# Engineering an antibody Fv against a DUF3572 protein

The target was a DUF3572 domain-containing protein from Devosiaceae. Its site was mostly helical, a hydrophobic patch flanked by charged residues.

Target sequence: MGSALHLRDTLENNAQSLADLCLGYLAENPEELARFMDHAGYDPAALRGAVGSRHLATGLIDYFASNETILLALCANAGIRPEEFMRVWQRLNPAG

Starting Fv: VH: EVQLVQSGAEVKKPGSSVKVSCKASGGLFLFDYFSWVRQAPGQGLEWMGGIFLILDITNYAQKFQGRVTITADESTSTAYMELSSLRSEDTAVYYCARILRDESNQHSWGQGTLVTVSS VL: NFMLTQPHSVSESPGKTVTISCTRSSGNIGRSSIYWYQQRPGSAPTTVIYRDDYRQSGVPDRFSGSIDSSSNSASLTISGLKTEDEADYYCQSLKILEGPSVFGGGTKLTVL

Structures were computed, and every verdict on binding came from a predicted interface rather than a measurement. Numbering runs sequentially along each chain.

Initially, heavy-chain CDR-H1 and CDR-H2 covered target Leu23, Leu33, Met37, Pro44 and Leu47, while CDR-H3 and the light chain gathered around target Ala27 and Glu28. Each variant was compared with its parent, the best design so far.

## Variant 1

Heavy-chain Asp102→Gly / light-chain Leu97→Phe removed a negative charge near target Glu31 and enlarged a leucine resting against target Leu23, Gly24 and Ala27. The model judged binding far less likely and found no reliable pose. The ring may have crowded the helix, or glycine may have loosened CDR-H3.

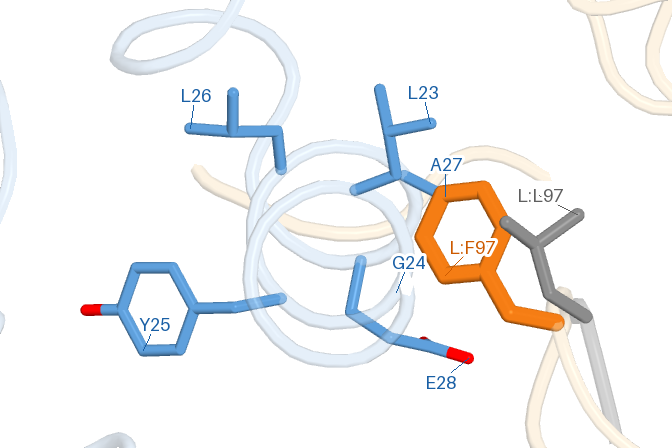
Light-chain Leu97→Phe is overlaid on the parent's pose, with the old side chain gray, the new orange and target Leu23 through Glu28 blue. Here and below, any dashes link polar atoms that lie close in one sampled model; some don't hold up in repeat predictions, and the text doesn't count them.

## Variant 2

Heavy-chain Gln106→Glu / light-chain Ser33→Phe changed two residues without persistent target contacts. This variant was more likely to bind, by the model, and became the parent. Heavy-chain Glu106 remained unengaged, but light-chain Phe33 and Lys95 now packed against target Glu28, and light-chain Arg51 formed a salt bridge with it. The ring may have helped position that glutamate, although neither replacement was tested alone.

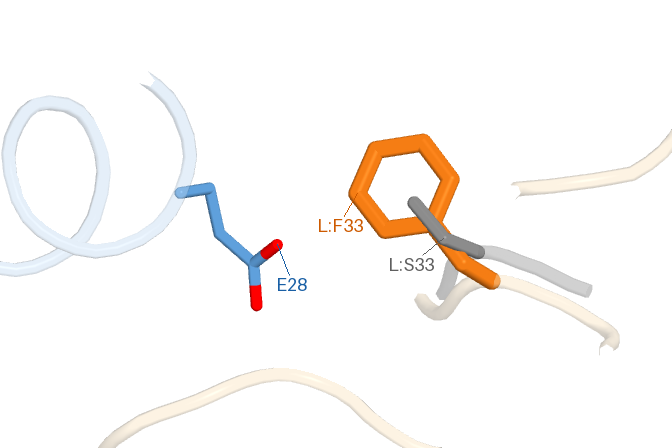
Light-chain Ser33→Phe is shown beside target Glu28.

## Variant 3

Light-chain Asp53→Thr removed a charge from a CDR-L2 position lacking lasting target contact. The predicted likelihood of binding was essentially unchanged, and the parent was kept. Threonine made no lasting contact either, which probably explained the indifference.

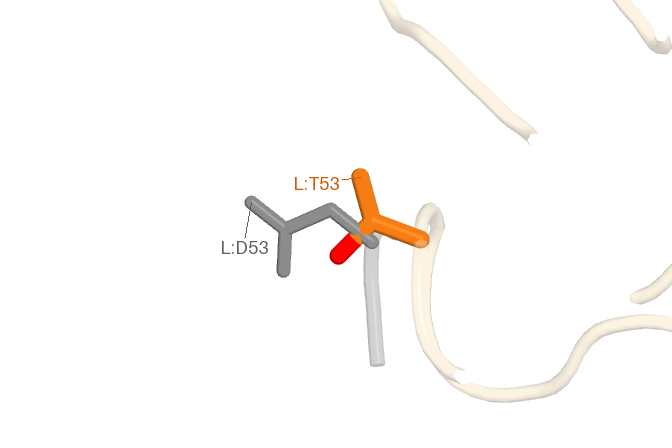
Light-chain Asp53→Thr is shown with no target residue close enough to draw.

## Variant 4

This variant combined heavy-chain Phe31→Ser / Ile54→Val with light-chain Arg31→Ile. Phe31 had covered target Pro30, Leu33, Ala34 and Met37, Ile54 had shared Leu33 and Met37, and Arg31 had grazed target Asn77 through Gly79. Binding became far less likely in the model, with no dependable pose. Shrinking two hydrophobic side chains plausibly left the patch poorly covered.

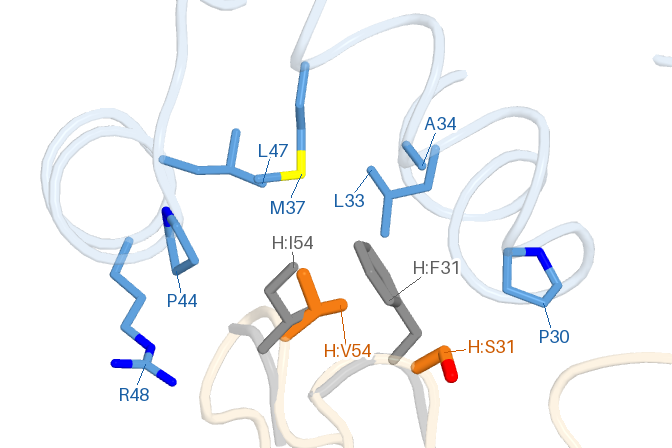
Heavy-chain Phe31→Ser / Ile54→Val is overlaid on the parent's pose near target Pro30, Leu33, Ala34 and Met37.

## Variant 5

In heavy-chain Leu53→Pro / Arg101→Ser, the leucine had made a backbone hydrogen bond with target Arg48. The arginine had hydrogen-bonded to the backbone of target Ala27 and lain against Pro30. The model rated the variant far less likely to bind and could not place it confidently. Proline may have distorted CDR-H2, while serine probably lacked arginine's reach.

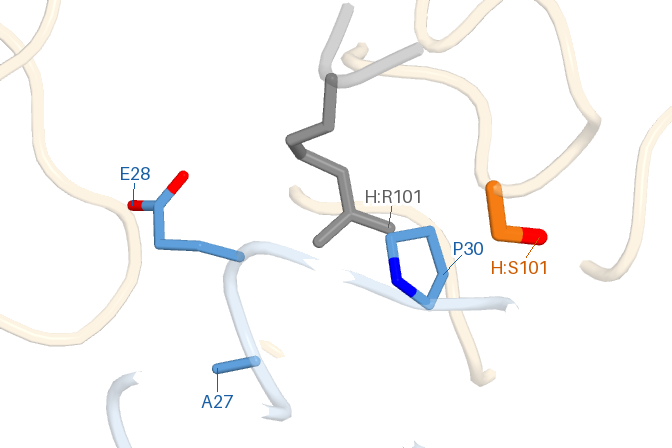
Heavy-chain Arg101→Ser is overlaid on the parent's pose beside target Ala27, Glu28 and Pro30.

## Variant 6

Heavy-chain Phe52→Arg / Leu53→Arg replaced a ring touching target Ala27 and Leu33, and the neighbor bonded to target Arg48. Binding was predicted to be far less likely, and no convincing pose emerged. Positive charges were probably ill suited to a nonpolar surface bordered by another arginine.

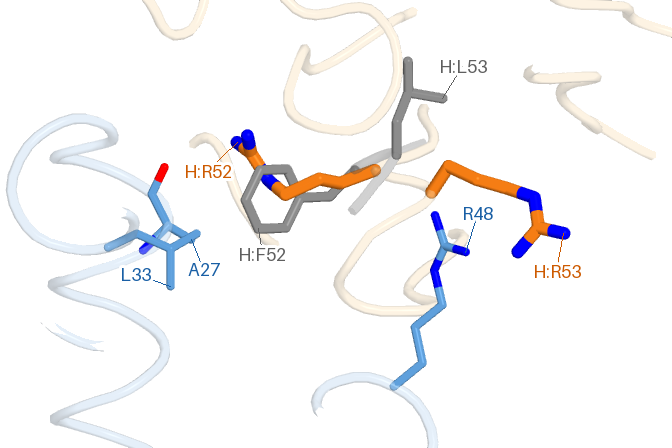
Heavy-chain Phe52→Arg / Leu53→Arg is overlaid on the parent's pose with target Ala27, Leu33 and Arg48.

## Variant 7

Heavy-chain Arg101→Ser accompanied light-chain Arg31→Ser / Lys95→Arg. Arg101 had engaged target Ala27 and Pro30, Arg31 had brushed the target's Asn77 region, and Lys95 had leaned on target Glu28. By the model, the result was far less likely to bind. Heavy-chain Ser101 only skimmed target Glu28 and Pro30, light-chain Arg95 scarcely reached target Glu28 and Asn77, and light-chain Ser31 held no contact. The lost hydrogen bond and looser packing may both have mattered.

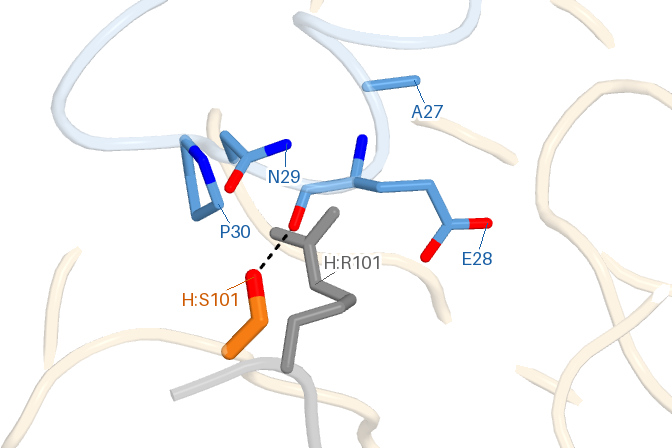
Heavy-chain Arg101→Ser is shown with target Ala27 through Pro30.

## Variant 8

Heavy-chain Leu53→Ile / Arg101→Gln came with light-chain Arg51→Phe. Leu53 and Arg101 had bonded to target Arg48 and Ala27, respectively, while Arg51 had held target Glu28 by both charge and backbone. Modelled binding was far less likely. Heavy-chain Ile53 kept its backbone bond, and Gln101 packed against target Glu28 and Pro30 without bonding to Ala27. Light-chain Phe51 hardly met target Glu28. Packing apparently could not substitute for the arginines' polar interactions.

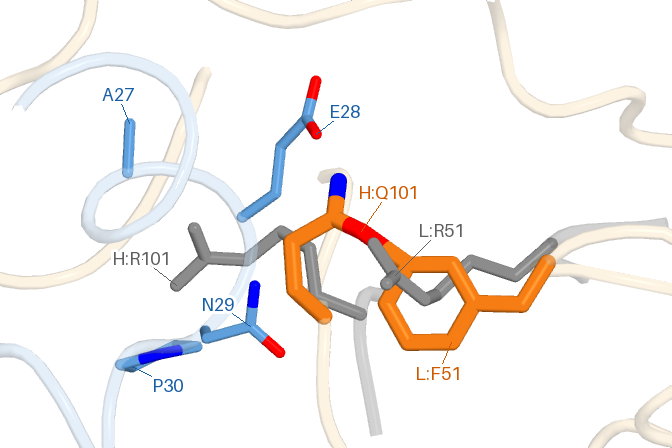
Heavy-chain Arg101→Gln / light-chain Arg51→Phe is shown with target Ala27 through Pro30.

## Variant 9

Heavy-chain Phe31→Val alone replaced the ring spanning target Pro30, Leu33, Ala34 and Met37. The model found this variant far less likely to bind and gave no trustworthy pose. Hydrophobicity alone seemed insufficient, since a short, branched valine could probably not span successive helical turns.

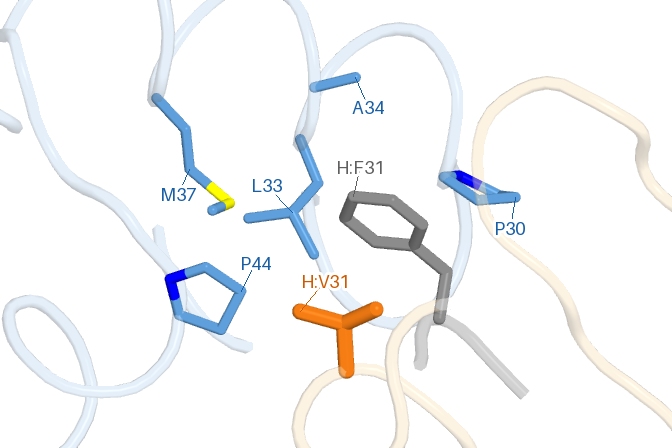
Heavy-chain Phe31→Val is shown with target Pro30, Leu33, Ala34, Met37 and Pro44.

## Variant 10

Heavy-chain Phe31→His / Ile54→Phe altered two residues that shared target Leu33 and Met37. The predicted likelihood of binding fell sharply, leaving the pose uncertain. Histidine may have been too polar for this patch, or the new phenylalanine too bulky.

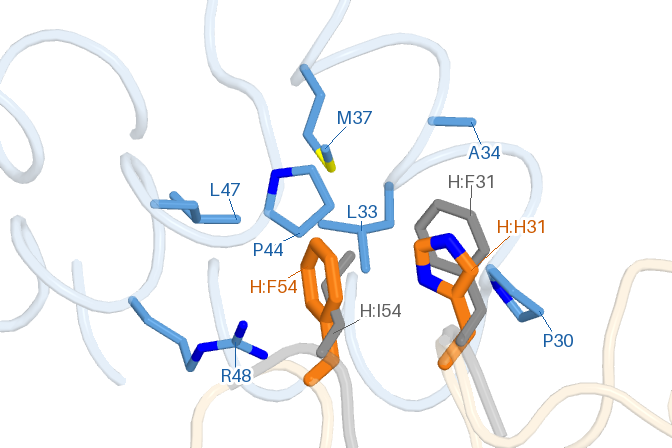
Heavy-chain Phe31→His / Ile54→Phe is shown with target residues including Leu33, Met37 and Arg48.

## Variant 11

Heavy-chain Arg101→Ala / light-chain Arg31→Ser shortened the partner of target Ala27 and Pro30 and the residue glancing off target Asn77. The variant was less likely to bind, by the model. Heavy-chain Ala101 retained only the packing against target Pro30, light-chain Ser31 made no stable contact, and heavy-chain Phe31 lost target Met37. The missing hydrogen bond probably contributed. The decline was milder than in Variant 7, which differed at both heavy-chain 101 and light-chain 95.

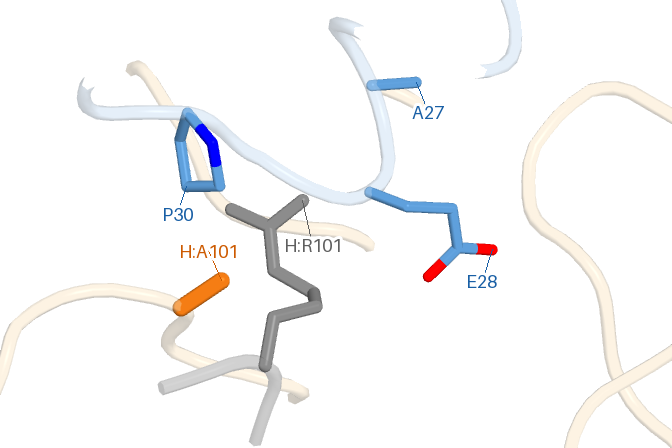
Heavy-chain Arg101→Ala is shown with target Ala27, Glu28 and Pro30.

## Variant 12

Heavy-chain Leu53→Pro / Arg101→Ser returned with light-chain Arg31→Ser, altering residues that had bonded to target Arg48 and Ala27 and lightly touched Asn77, respectively. The model rated binding far less likely, with no settled pose. As the heavy-chain pair had done likewise in Variant 5, it probably sufficed to explain the decline.

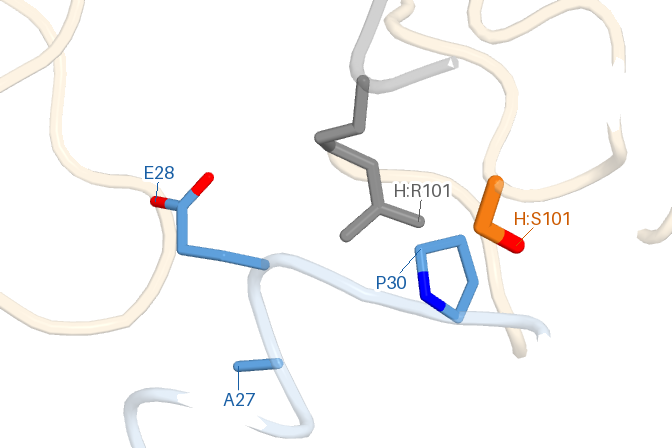
Heavy-chain Arg101→Ser is superimposed on the parent's pose near target Ala27, Glu28 and Pro30.

## Variant 13

Heavy-chain Leu55→Trp / Asp102→Leu changed a leucine nestled against target Leu23 and Leu47 and the aspartate near target Glu31. Binding was computed to be far less likely, and the pose was unresolved. Tryptophan may have been too large. However, both variants lacking heavy-chain Asp102 fared poorly, so it may have supported its loop despite the nearby like charge.

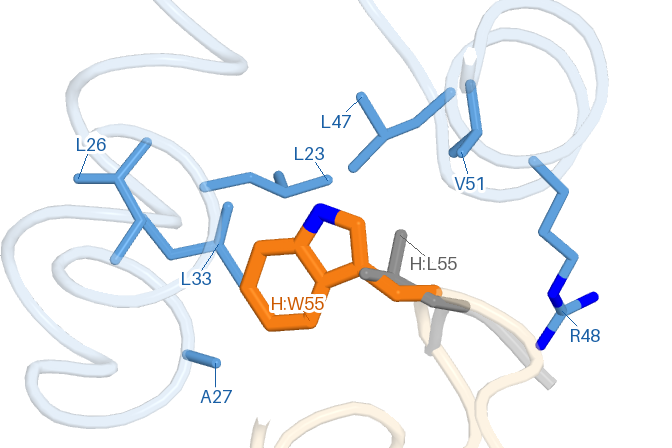
Heavy-chain Leu55→Trp is overlaid on the parent's pose among target residues including Leu23, Leu47 and Val51.

## Variant 14

Heavy-chain Phe52→Ile / light-chain Lys95→Ser trimmed the ring against target Ala27 and Leu33 and the lysine against target Glu28. According to the model, this variant was far less likely to bind, and it had no secure placement. Smaller side chains may have left gaps at either spot.

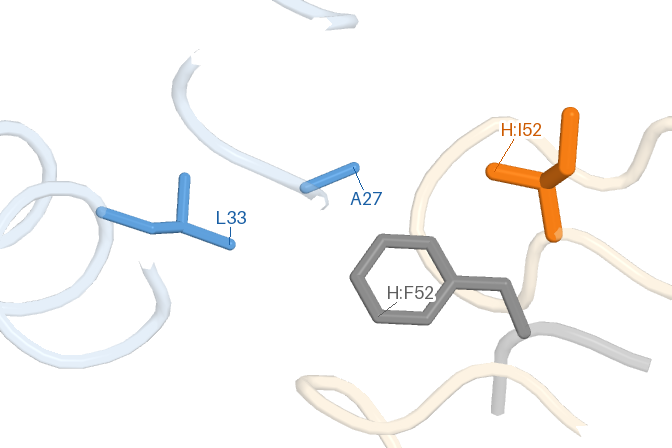
Heavy-chain Phe52→Ile is shown with target Ala27 and Leu33.

## Variant 15

Heavy-chain Leu100→Ala / Ser104→Thr / His107→Leu changed three CDR-H3 residues without consistent target contacts. The model judged it more likely to bind than Variant 2, which it succeeded as parent. The new residues stayed unengaged, but heavy-chain Arg101 gained a salt bridge with target Glu28, and light-chain Gly30 and Lys95 gained hydrogen bonds to target Asn77. Heavy-chain Ile54 lost its packing against target Leu33. Together the replacements may have reshaped the loop and adjusted how the Fv sat.

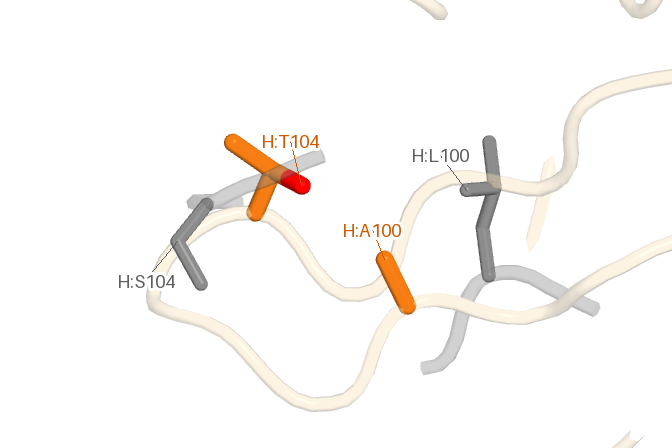
Heavy-chain Leu100→Ala / Ser104→Thr is shown with the old binder overlaid on the new pose and no target residue within drawing range.

## Variant 16

Heavy-chain Glu103→Gly removed an acidic side chain with no sustained target contact. Binding became more likely, by the model, and the replacement was kept. Glycine made no sustained contact either, and heavy-chain Arg101 stopped packing against target Glu28, so the contacts did not explain the gain. Added flexibility or less negative charge near an acidic surface may have helped.

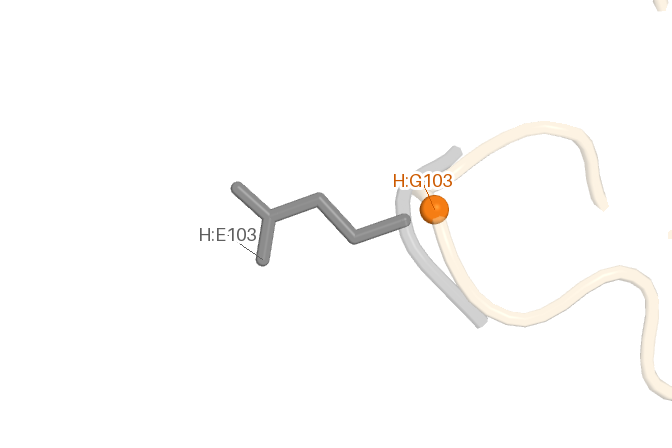
Heavy-chain Glu103→Gly is shown with no target residue near enough to draw.

## What the predictions favored

Variant 16 was the best design, carrying heavy-chain Leu100→Ala / Glu103→Gly / Ser104→Thr / Gln106→Glu / His107→Leu and light-chain Ser33→Phe. By the model it was far more likely to bind than the starting Fv, although confidence in its interface was moderate.

Final Fv: VH: EVQLVQSGAEVKKPGSSVKVSCKASGGLFLFDYFSWVRQAPGQGLEWMGGIFLILDITNYAQKFQGRVTITADESTSTAYMELSSLRSEDTAVYYCARIARDGTNELSWGQGTLVTVSS VL: NFMLTQPHSVSESPGKTVTISCTRSSGNIGRSFIYWYQQRPGSAPTTVIYRDDYRQSGVPDRFSGSIDSSSNSASLTISGLKTEDEADYYCQSLKILEGPSVFGGGTKLTVL

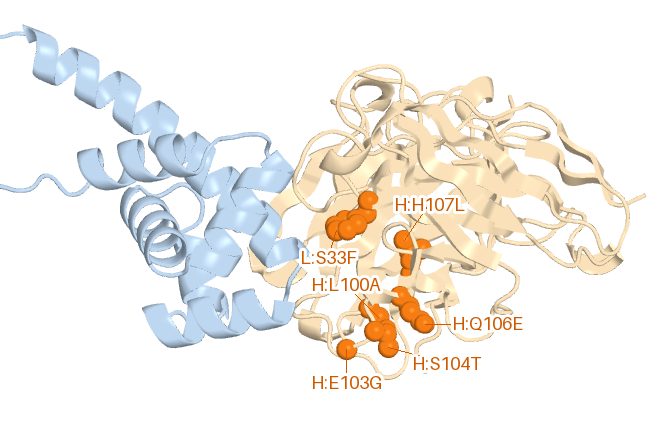
The final complex is shown with the target pale blue, the binder pale orange and side chains differing from the start as orange spheres.

The predictions favored covering the target's hydrophobic patch with aromatic heavy-chain Phe31 and Phe52 and aliphatic Ile54 and Leu55, although only Phe31 was tested alone. At one edge, target Arg48 paired with the CDR-H2 backbone and acidic heavy-chain Glu74. At the other, long hydrogen-bond donors were preferred: heavy-chain Arg101 for the target Ala27 backbone, light-chain Arg51 for target Glu28, and light-chain Lys95 for target Asn77. Light-chain Phe33, Ile96 and Leu97 supplied nonpolar packing around target Ala27 and Glu28.

The model disfavored variants that shrank, enlarged or charged the central hydrophobic residues, put proline in CDR-H2, or removed heavy-chain Arg101 or light-chain Arg51. Its gains came with that core preserved, an aromatic ring added beside target Glu28, and CDR-H3 adjusted at positions outside direct contact.